# Refining a helical minibinder against a DUF6980 protein

The surface this binder covers on its target, a DUF6980 domain-containing protein from the Bacteroidota/Chlorobiota group, is built from several helices and the loops beside them. It runs from a patch of tryptophan, methionine and phenylalanine, across mixed polar and nonpolar ground, to an aspartate-rich loop. The binder has 74 residues and three helices.

Target sequence: MDFDRFKKLHDKYSASDWNNLEMSDFSEYTEAMQENKEFHDWAVKSNLEAAGFDYSNYCCITMANHIFLSYDDNGEIDHGNHDVIMHKWEDGTYGIPVQDGGGSVVKIKFCPWCGSNLKTDE

Starting binder sequence: GSRILDNARRLILDQVRKGKLSEMVIDNLELNLIVLRNRPREAGDDGEDAFTLADVRRLFREAKELLREVRRRQ

Folding the sequences together gives this model.
Amino acid sequence: MDFDRFKKLHDKYSASDWNNLEMSDFSEYTEAMQENKEFHDWAVKSNLEAAGFDYSNYCCITMANHIFLSYDDNGEIDHGNHDVIMHKWEDGTYGIPVQDGGGSVVKIKFCPWCGSNLKTDE
Amino acid sequence: GSRILDNARRLILDQVRKGKLSEMVIDNLELNLIVLRNRPREAGDDGEDAFTLADVRRLFREAKELLREVRRRQ
Repeated sequence: MDFDRFKKLHDKYSASDWNNLEMSDFSEYTEAMQENKEFHDWAVKSNLEAAGFDYSNYCCITMANHIFLSYDDNGEIDHGNHDVIMHKWEDGTYGIPVQDGGGSVVKIKFCPWCGSNLKTDE
Repeated sequence: GSRILDNARRLILDQVRKGKLSEMVIDNLELNLIVLRNRPREAGDDGEDAFTLADVRRLFREAKELLREVRRRQ
């Protein structure tokens, strides 16, 4: 699949055409994202841009997506979403929540997706 | 009841059952539906396409639970 066709398929999802989307188009779109990191990253960037979320503040687009998904409609950490696997605090620290009911977090120093050091500049 | 969510569930869960979706792709599809939810509705829409953030979260929890089940069988 070329990138122009991928973008057209992505636009169908963005245009509310889920009601008319065929399984073959859906399968082609999802397969393209799984096989081509560039296509996947572009689709995530396109969606984050549409949401008004500034992904340039993050080490990679995967981290940016997880942080965005961690927020509720008010832009605060969604504590009711037990599928969240990454939080970022105002002081710039990152953590993986432990789902033990006590709000425990395992703080991390490196991105589990791109390997970047998550320390602020010293 | 949202028709968009019902159709998305059908498409997504079918591909998960077939072992064709990674968690990375599922996360992008969740992002897509959140963005779509924020769009203005067209005049004449009877509201059957309306859905909430909680509705999206519930669908994708279901998808990820199914993904884990499929992976255990493989």

All structures and effects on binding here are computed, not measured, and reflect how a structure prediction model judges the interface. Each mutant is compared with the template, the best design so far, and its mutations carry forward only if it becomes the new template.

## The helix 1 face and the helix 3 edge

If Q15E, M24E and L66K are tested together, the mutant should come out level with the template. Binder Glu15 still lies against target Phe26 and Ser27, trading contact with target Met23 for a hydrogen bond to Ser27. Binder Glu24 stays on target His40 but brings a negative charge near target Asp41, while position 66 remains off the interface. Small gains and costs may cancel.

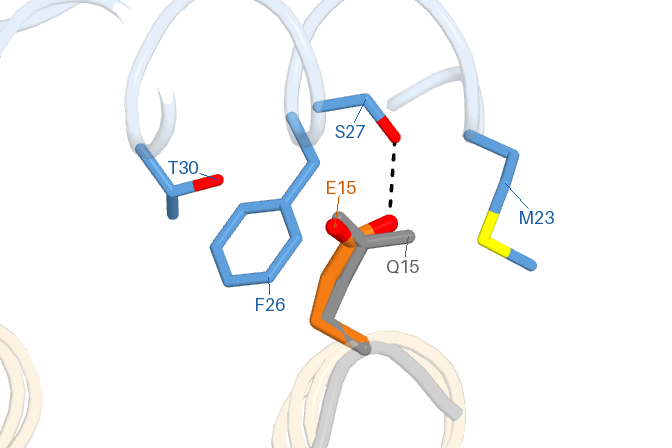
Q15E beside target Met23, Phe26, Ser27 and Thr30, with the old side chain gray, the new one orange and target residues blue. Throughout, dashed lines are the polar contacts of just the one model drawn; the text counts only contacts that most of the models share.

The binder with D27T, L36Q and R57N should bind about as avidly as the template. In helix 3, binder Arg57 forms a salt bridge with target Asp78 and hydrogen bonds to the backbone of target Leu69 and Tyr71, whereas Asn57 reaches only target Asn81. Binder Thr27 gives up a hydrogen bond to target His66, and binder Gln36 finds one to the backbone of target Tyr13. An elaborate polar network can evidently be exchanged at little net cost.

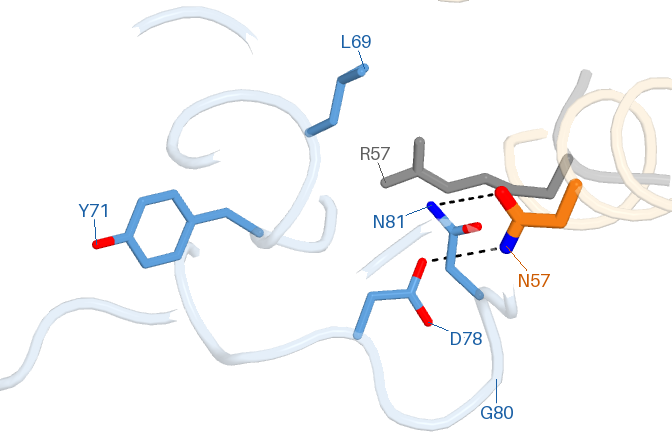
R57N with target Leu69, Tyr71, Asp78, Gly80 and Asn81.

Following A8R, Q15Y, R57M and R61T, the complex is predicted to show essentially unchanged binding. Binder position 8 shifts from target Trp18 to Tyr13, and binder Tyr15 adds a hydrogen bond to the backbone of target Met23. Binder Met57 and Thr61 give up salt bridges to target Asp78 and Asp83, though both keep contact. Those ion pairs may be worth little, as is common where water competes for the charges.

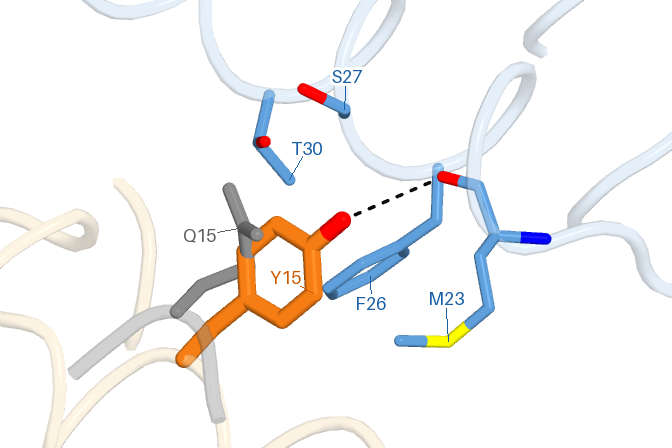
Q15Y with target Met23, Phe26, Ser27 and Thr30.

## The middle of helix 2 and its neighbors

For the N7Q, L13S, S22T and N32D mutant, binding probably stays about the same. Binder Asn32 rests on target Tyr13, while Asp32 hydrogen bonds to target Tyr29 and Asn47, donors that suit a carboxylate. Binder Gln7 swaps its hydrogen bond from target Asn19 to the backbone of target Leu21. Binder Thr22 keeps a backbone bond to target Gln34 but loses the side-chain one, and position 13 has no lasting contact.

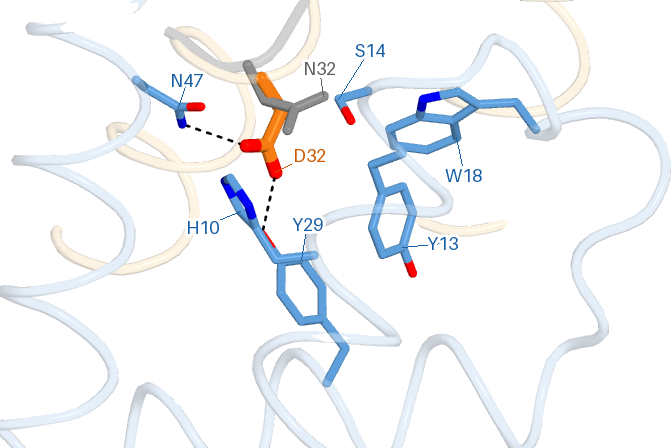
N32D among target His10, Tyr13, Ser14, Trp18, Tyr29 and Asn47.

Given L11Y, M24L, N32D and L33D, the model expects greatly diminished binding. It cannot place this mutant reliably, so only the old contacts offer clues. Binder Leu11 fits against target Trp18, Met23 and Phe26, where tyrosine may be too bulky. Binder Leu33 also covers target Trp18, and aspartate would put a charge against that ring. N32D was tolerated in the previous mutant, making it a less likely cause.

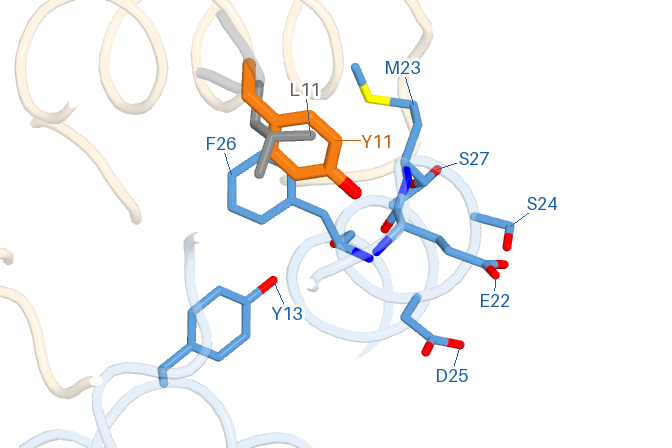
L11Y, laid onto the earlier design's pose, near target Tyr13, Met23, Phe26 and Ser27.

If I4T, N28V and L31G are tested, the mutant should come out ahead of the template. Binder Val28 keeps the contact Asn28 had with target Met33 and hydrogen bonds to target Asn47 through its backbone instead of its side chain. Binder Leu31 pressed on target Val44, Asn47, Leu48 and Phe68, whereas Gly31 hardly meets the target. Binder Thr4 remains on target Trp18, which binder Asn7 and Ile12 now also touch.

Removing a well-contacted leucine would ordinarily be costly. Perhaps the smaller residue lets helix 2 settle more comfortably, while valine suits the nonpolar Met33, but no mutation is isolated. All three carry forward in the new template.

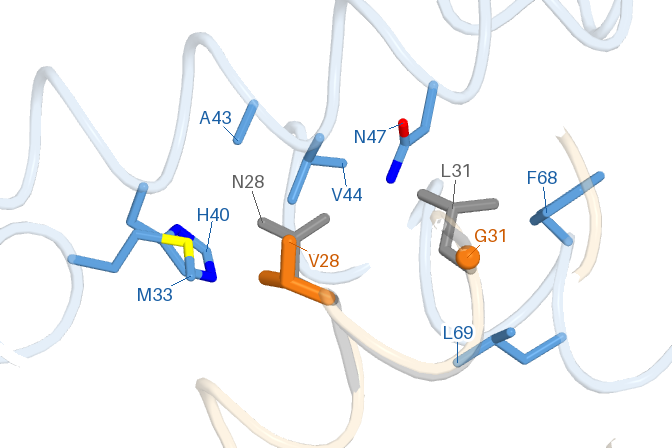
N28V and L31G facing target Met33, His40, Ala43, Val44, Asn47, Phe68 and Leu69.

The binder with L11M, V25I and R57K should bind about as avidly as this template. Binder Met11 touches the same target residues as leucine: Trp18, Leu21, Met23 and Phe26. Binder Ile25 likewise keeps target Thr30, Met33 and Gln34, so both swaps preserve nonpolar packing. Binder Lys57 retains only the hydrogen bond to the backbone of target Leu69.

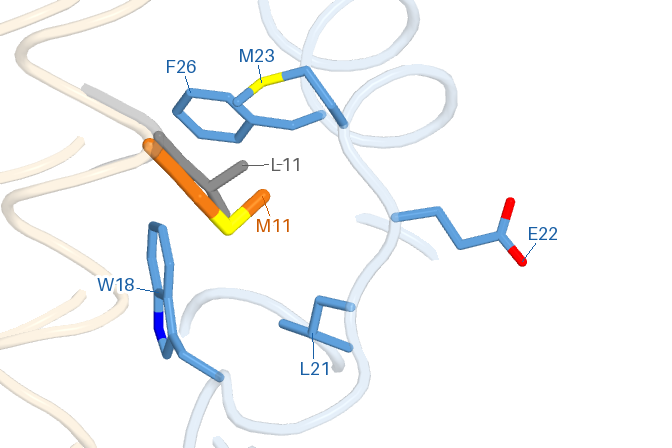
L11M against target Trp18, Leu21, Glu22, Met23 and Phe26.

## The first loop and the length of helix 2

Following R3I, K20I, L21F and V35Q, the complex is predicted to show impaired binding. Binder position 3 remains peripheral, and position 20 keeps its backbone bond to target Gln34. Binder Phe21 adds target Phe26 to its contact with Thr30, and binder Gln35 extends beyond target Asn47 and Ala50 to Ala51. A polar amide may suit those alanines less than valine does, and binder Val28 loses its bond to target Asn47. Added contacts need not mean a better fit.

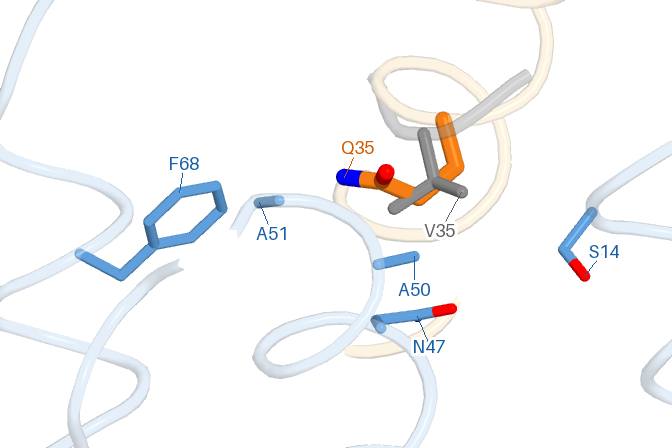
V35Q with target Ser14, Asn47, Ala50, Ala51 and Phe68.

For the L21Q, N32I, R57T and R61K mutant, binding probably persists unchanged. In the template, binder Asn32 hydrogen bonds to target Tyr29 and Asn47. Ile32 instead packs against target His10, Tyr13 and Tyr29, so this site seems to accept either chemistry. Binder Gln21 gains a hydrogen bond to target Thr30, while positions 57 and 61 again shed their salt bridges.

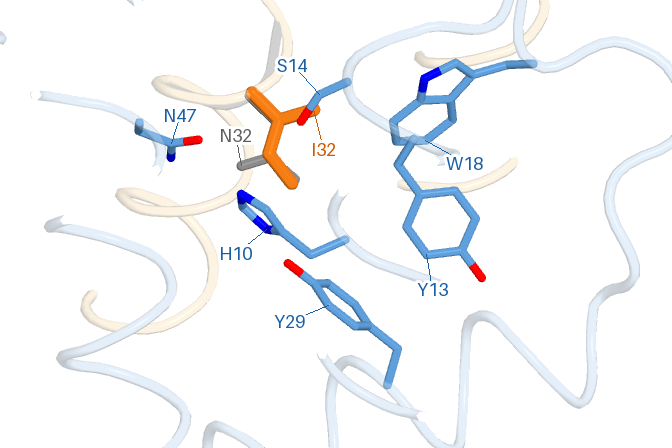
N32I among target His10, Tyr13, Ser14, Trp18, Tyr29 and Asn47.

Given R3Y, V28E and I34Y, the model expects diminished binding. Binder Glu28 gains hydrogen bonds to target Tyr29 and Asn47, but sets its charge among target Met33, Ala43 and Val44. Stripping water from a carboxylate may cost more than those bonds repay. Binder Tyr34 stays on target Phe68, where its bulk could also matter, and binder Tyr3 only grazes target Asn19.

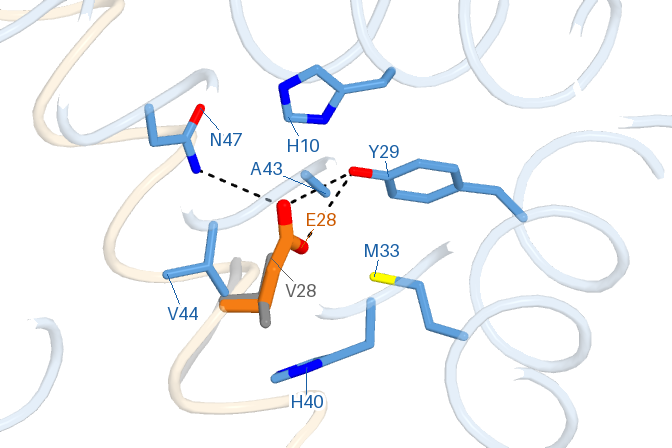
V28E with target His10, Tyr29, Met33, His40, Ala43, Val44 and Asn47.

If D14A, V28A, I34V and R57E are tested, the mutant should come out behind the template. Binder Ala28 still touches target Met33 but loses the backbone bond to target Asn47. Binder Ala14 largely lets go of target Met23, and binder Val34 offers target Phe68 a smaller side chain. Binder Glu57 places a negative charge beside target Asp78, and repulsion there could hurt more than simply losing the salt bridge.

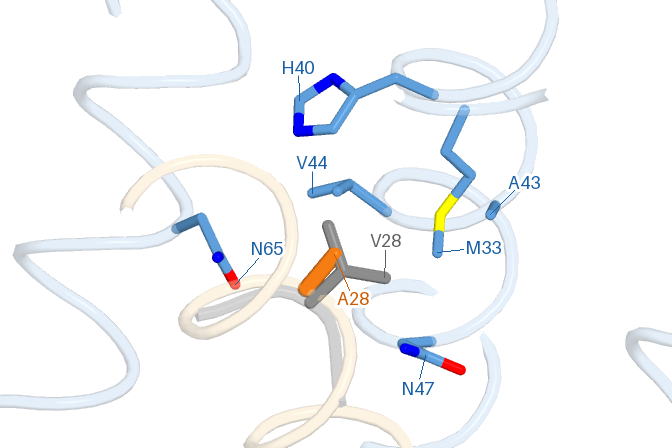
V28A with target Met33, His40, Ala43, Val44, Asn47 and Asn65.

## Around target Trp18

The binder with A8M, L11F and N32Y should bind far less avidly than the template. Binder Met8 stays on target Trp18, and binder Tyr32 reaches that ring too, giving up its bonds to target Tyr29 and Asn47. Meanwhile binder Phe11, Asn7 and Ile12 all lose contact with the tryptophan. Three enlarged side chains probably crowd this corner and displace helix 1.

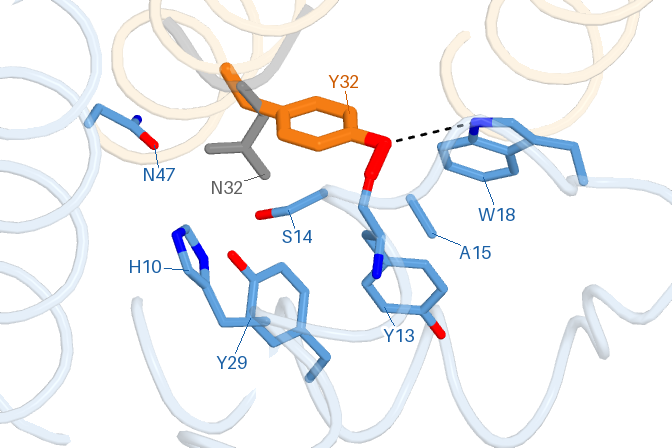
N32Y among target His10, Tyr13, Ser14, Ala15, Trp18, Tyr29 and Asn47.

Following R3F, L11A and R37Q, the complex is predicted to show much the same binding. Binder Ala11 no longer reaches target Trp18 but still meets target Leu21, Met23 and Phe26. Position 11 thus seems to tolerate shrinking better than aromatic bulk. Binder Gln37 drops the salt bridge to target Asp73, and position 3 stays at the margin.

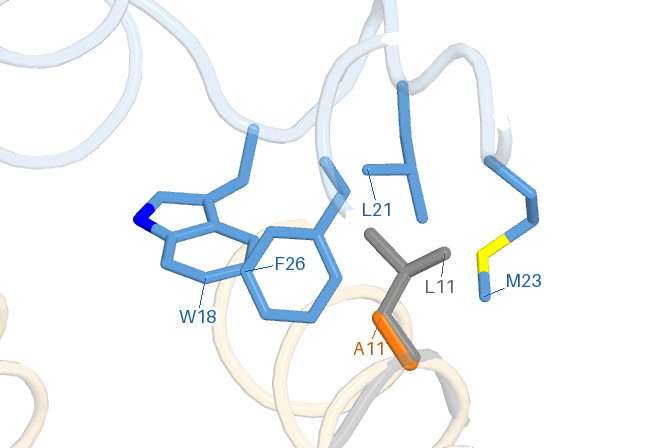
L11A facing target Trp18, Leu21, Met23 and Phe26.

For the A8L, D14Y and R57F mutant, binding probably deteriorates. Binder Leu8 touches target Trp18 as alanine did, but binder Asn7, Ile12 and Leu33 lose that contact. A larger residue aimed at the ring may wedge its neighbors away, whereas the tolerated Arg8 turned toward target Tyr13. Binder Tyr14 stays on target Met23, and binder Phe57 keeps only target Asn81, offering the acidic loop no polar partner.

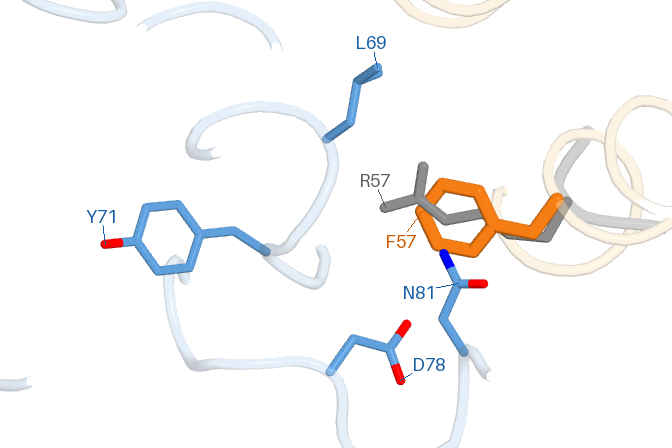
R57F with target Leu69, Tyr71, Asp78 and Asn81.

## From target Met23 to Gln34

Given L11M, Q15L, V25I and P40I, the model expects improved binding. Binder Gln15 touched target Met23 and Phe26, and Leu15 extends that packing to target Ser27 and Thr30, plausibly covering the patch better than an amide. Binder Met11 and Ile25 preserve their contacts. Binder Ile40 has no lasting target contact, but replacing proline may steady the end of helix 2, where binder Arg41 now pairs with target Asp73.

L11M and V25I gave no gain earlier alongside R57K, which points toward the other two mutations without separating them. All four carry forward in the new template.

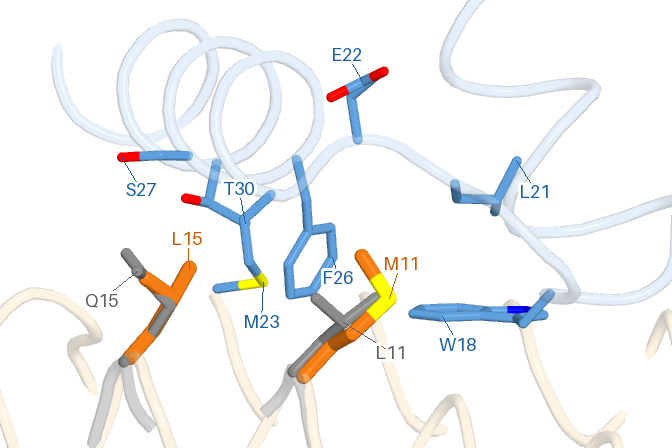
L11M and Q15L against target Trp18, Leu21, Glu22, Met23, Phe26, Ser27 and Thr30.

If N7Q, L15Q, G31L and R37Y are tested, the mutant should come out behind this template. Binder Gln15 withdraws from target Ser27 and Thr30. Binder Leu31 regains broad packing, including target Val44, Leu48 and Phe68, yet binder Val28 loses its bond to target Asn47 and binder Leu36 leaves target Ser14 and Ser16. That fits the idea that leucine props helix 2 away. Binder Gln7 also loses the hydrogen bond to target Asn19, and binder Tyr37 meets target Asp73 with a hydrogen bond instead of a salt bridge, so the blame may be shared.

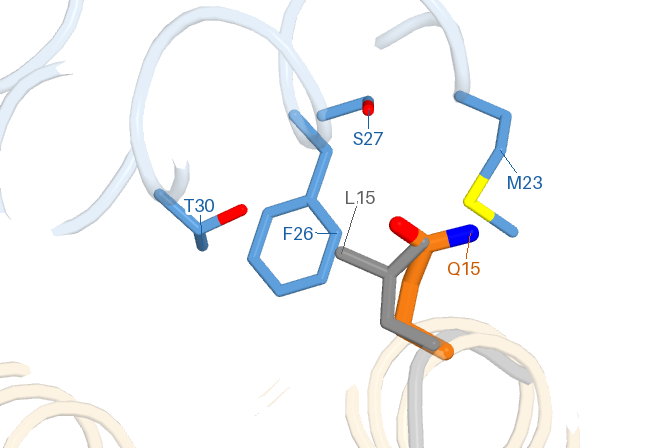
L15Q with target Met23, Phe26, Ser27 and Thr30.

The binder with D14E, L15Y and R39H should bind about as avidly as the template. Binder Tyr15 loses target Thr30 but still covers target Met23, Phe26 and Ser27, hydrogen bonding to Ser27 and the Met23 backbone. These bonds may offset the lost packing. Binder Glu14 and His39 merely brush their former partners, target Met23 and Ala15.

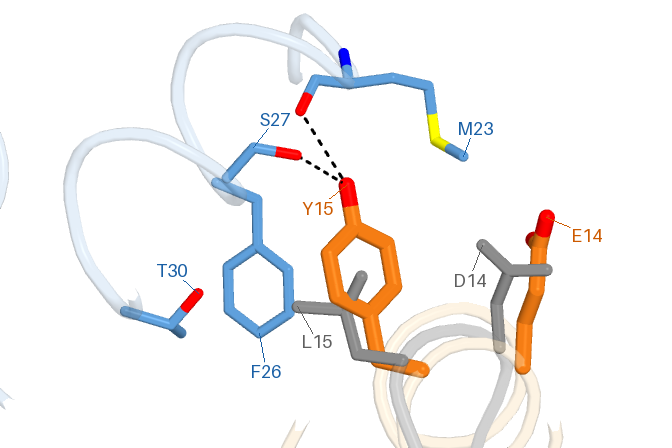
L15Y and D14E beside target Met23, Phe26, Ser27 and Thr30.

Following M11D, L33M and R39W, the complex is predicted to show severely impaired binding. Binder Asp11 keeps only target Met23, abandoning target Trp18, Leu21 and Phe26. Since alanine was tolerated here, charge in a nonpolar pocket is a likelier problem than reduced size. Binder Met33 still rests on target Trp18 and binder Trp39 leaves target Ala15, and either could contribute.

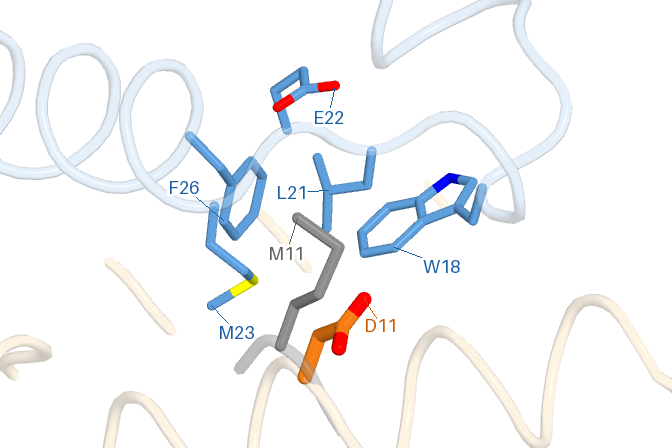
M11D facing target Trp18, Leu21, Glu22, Met23 and Phe26.

For the I25L, L29P and R37N mutant, binding probably deteriorates sharply. No reliable bound structure emerges, so the explanation rests on chemistry. Binder Leu29 sits within helix 2 against target Phe26, and proline, lacking a backbone NH, is likely to disrupt that helix. Milder costs could come from reshaping binder position 25 against target Thr30, Met33 and Gln34, or losing binder Arg37's salt bridge to target Asp73.

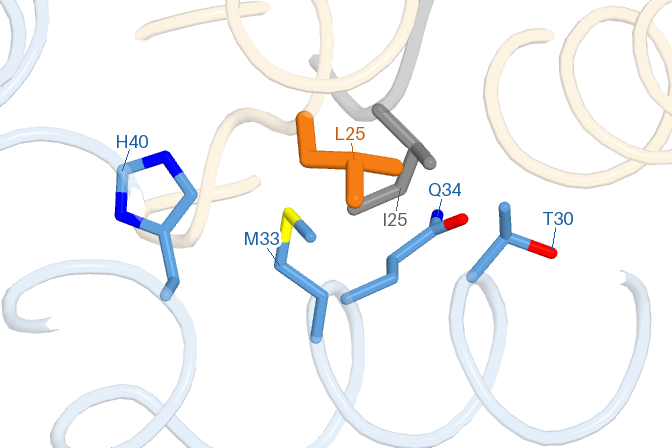
I25L with target Thr30, Met33, Gln34 and His40.

## The whole interface

The best design overall carries I4T, L11M, Q15L, V25I, N28V, L31G and P40I. It is predicted to bind far better than the starting design, with a confidently modelled interface.

Final binder sequence: GSRTLDNARRMILDLVRKGKLSEMIIDVLEGNLIVLRNRIREAGDDGEDAFTLADVRRLFREAKELLREVRRRQ

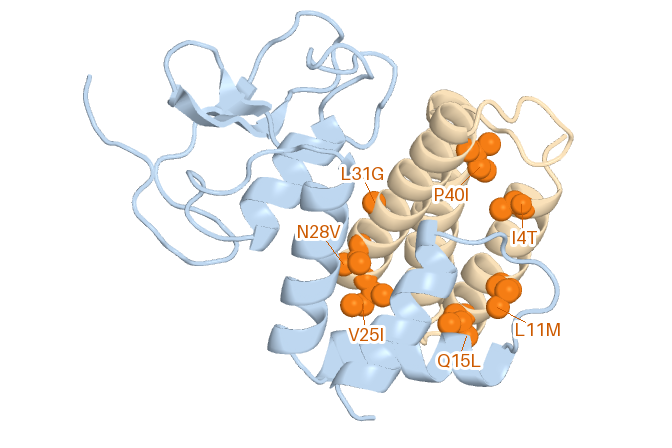
The final complex, with the target pale blue, the binder pale orange and side chains that differ from the start shown as orange spheres.

## What this target wants from a binder

Because mutations came in groups, each preference is an inference. The predictions favor nonpolar coverage of target Trp18, Met23 and Phe26, supplied by binder Ala8, Met11, Ile12, Leu15, Leu29 and Leu33. Position 11 does best with an aliphatic residue or methionine, and position 15 suits leucine or tyrosine. Along helix 2, the favored arrangement has isoleucine or valine at 25 and valine at 28 against target Met33, glycine at 31, and Ile34 and Val35 on target Phe68 and Ala50. Position 32 accepts a modest side chain, polar or not.

The salt bridges from binder Arg37, Arg57 and Arg61 to the target's acidic loop appear individually replaceable, although mutants with glutamate or phenylalanine at 57 fare worse. The predictions argue against aromatic bulk or negative charge at binder position 11, large hydrophobic residues at 8, tyrosine at 32, a carboxylate at 28 or 33, and proline in the middle of helix 2. Overall, they favor side chains that let both helices sit snugly over those that merely add contacts.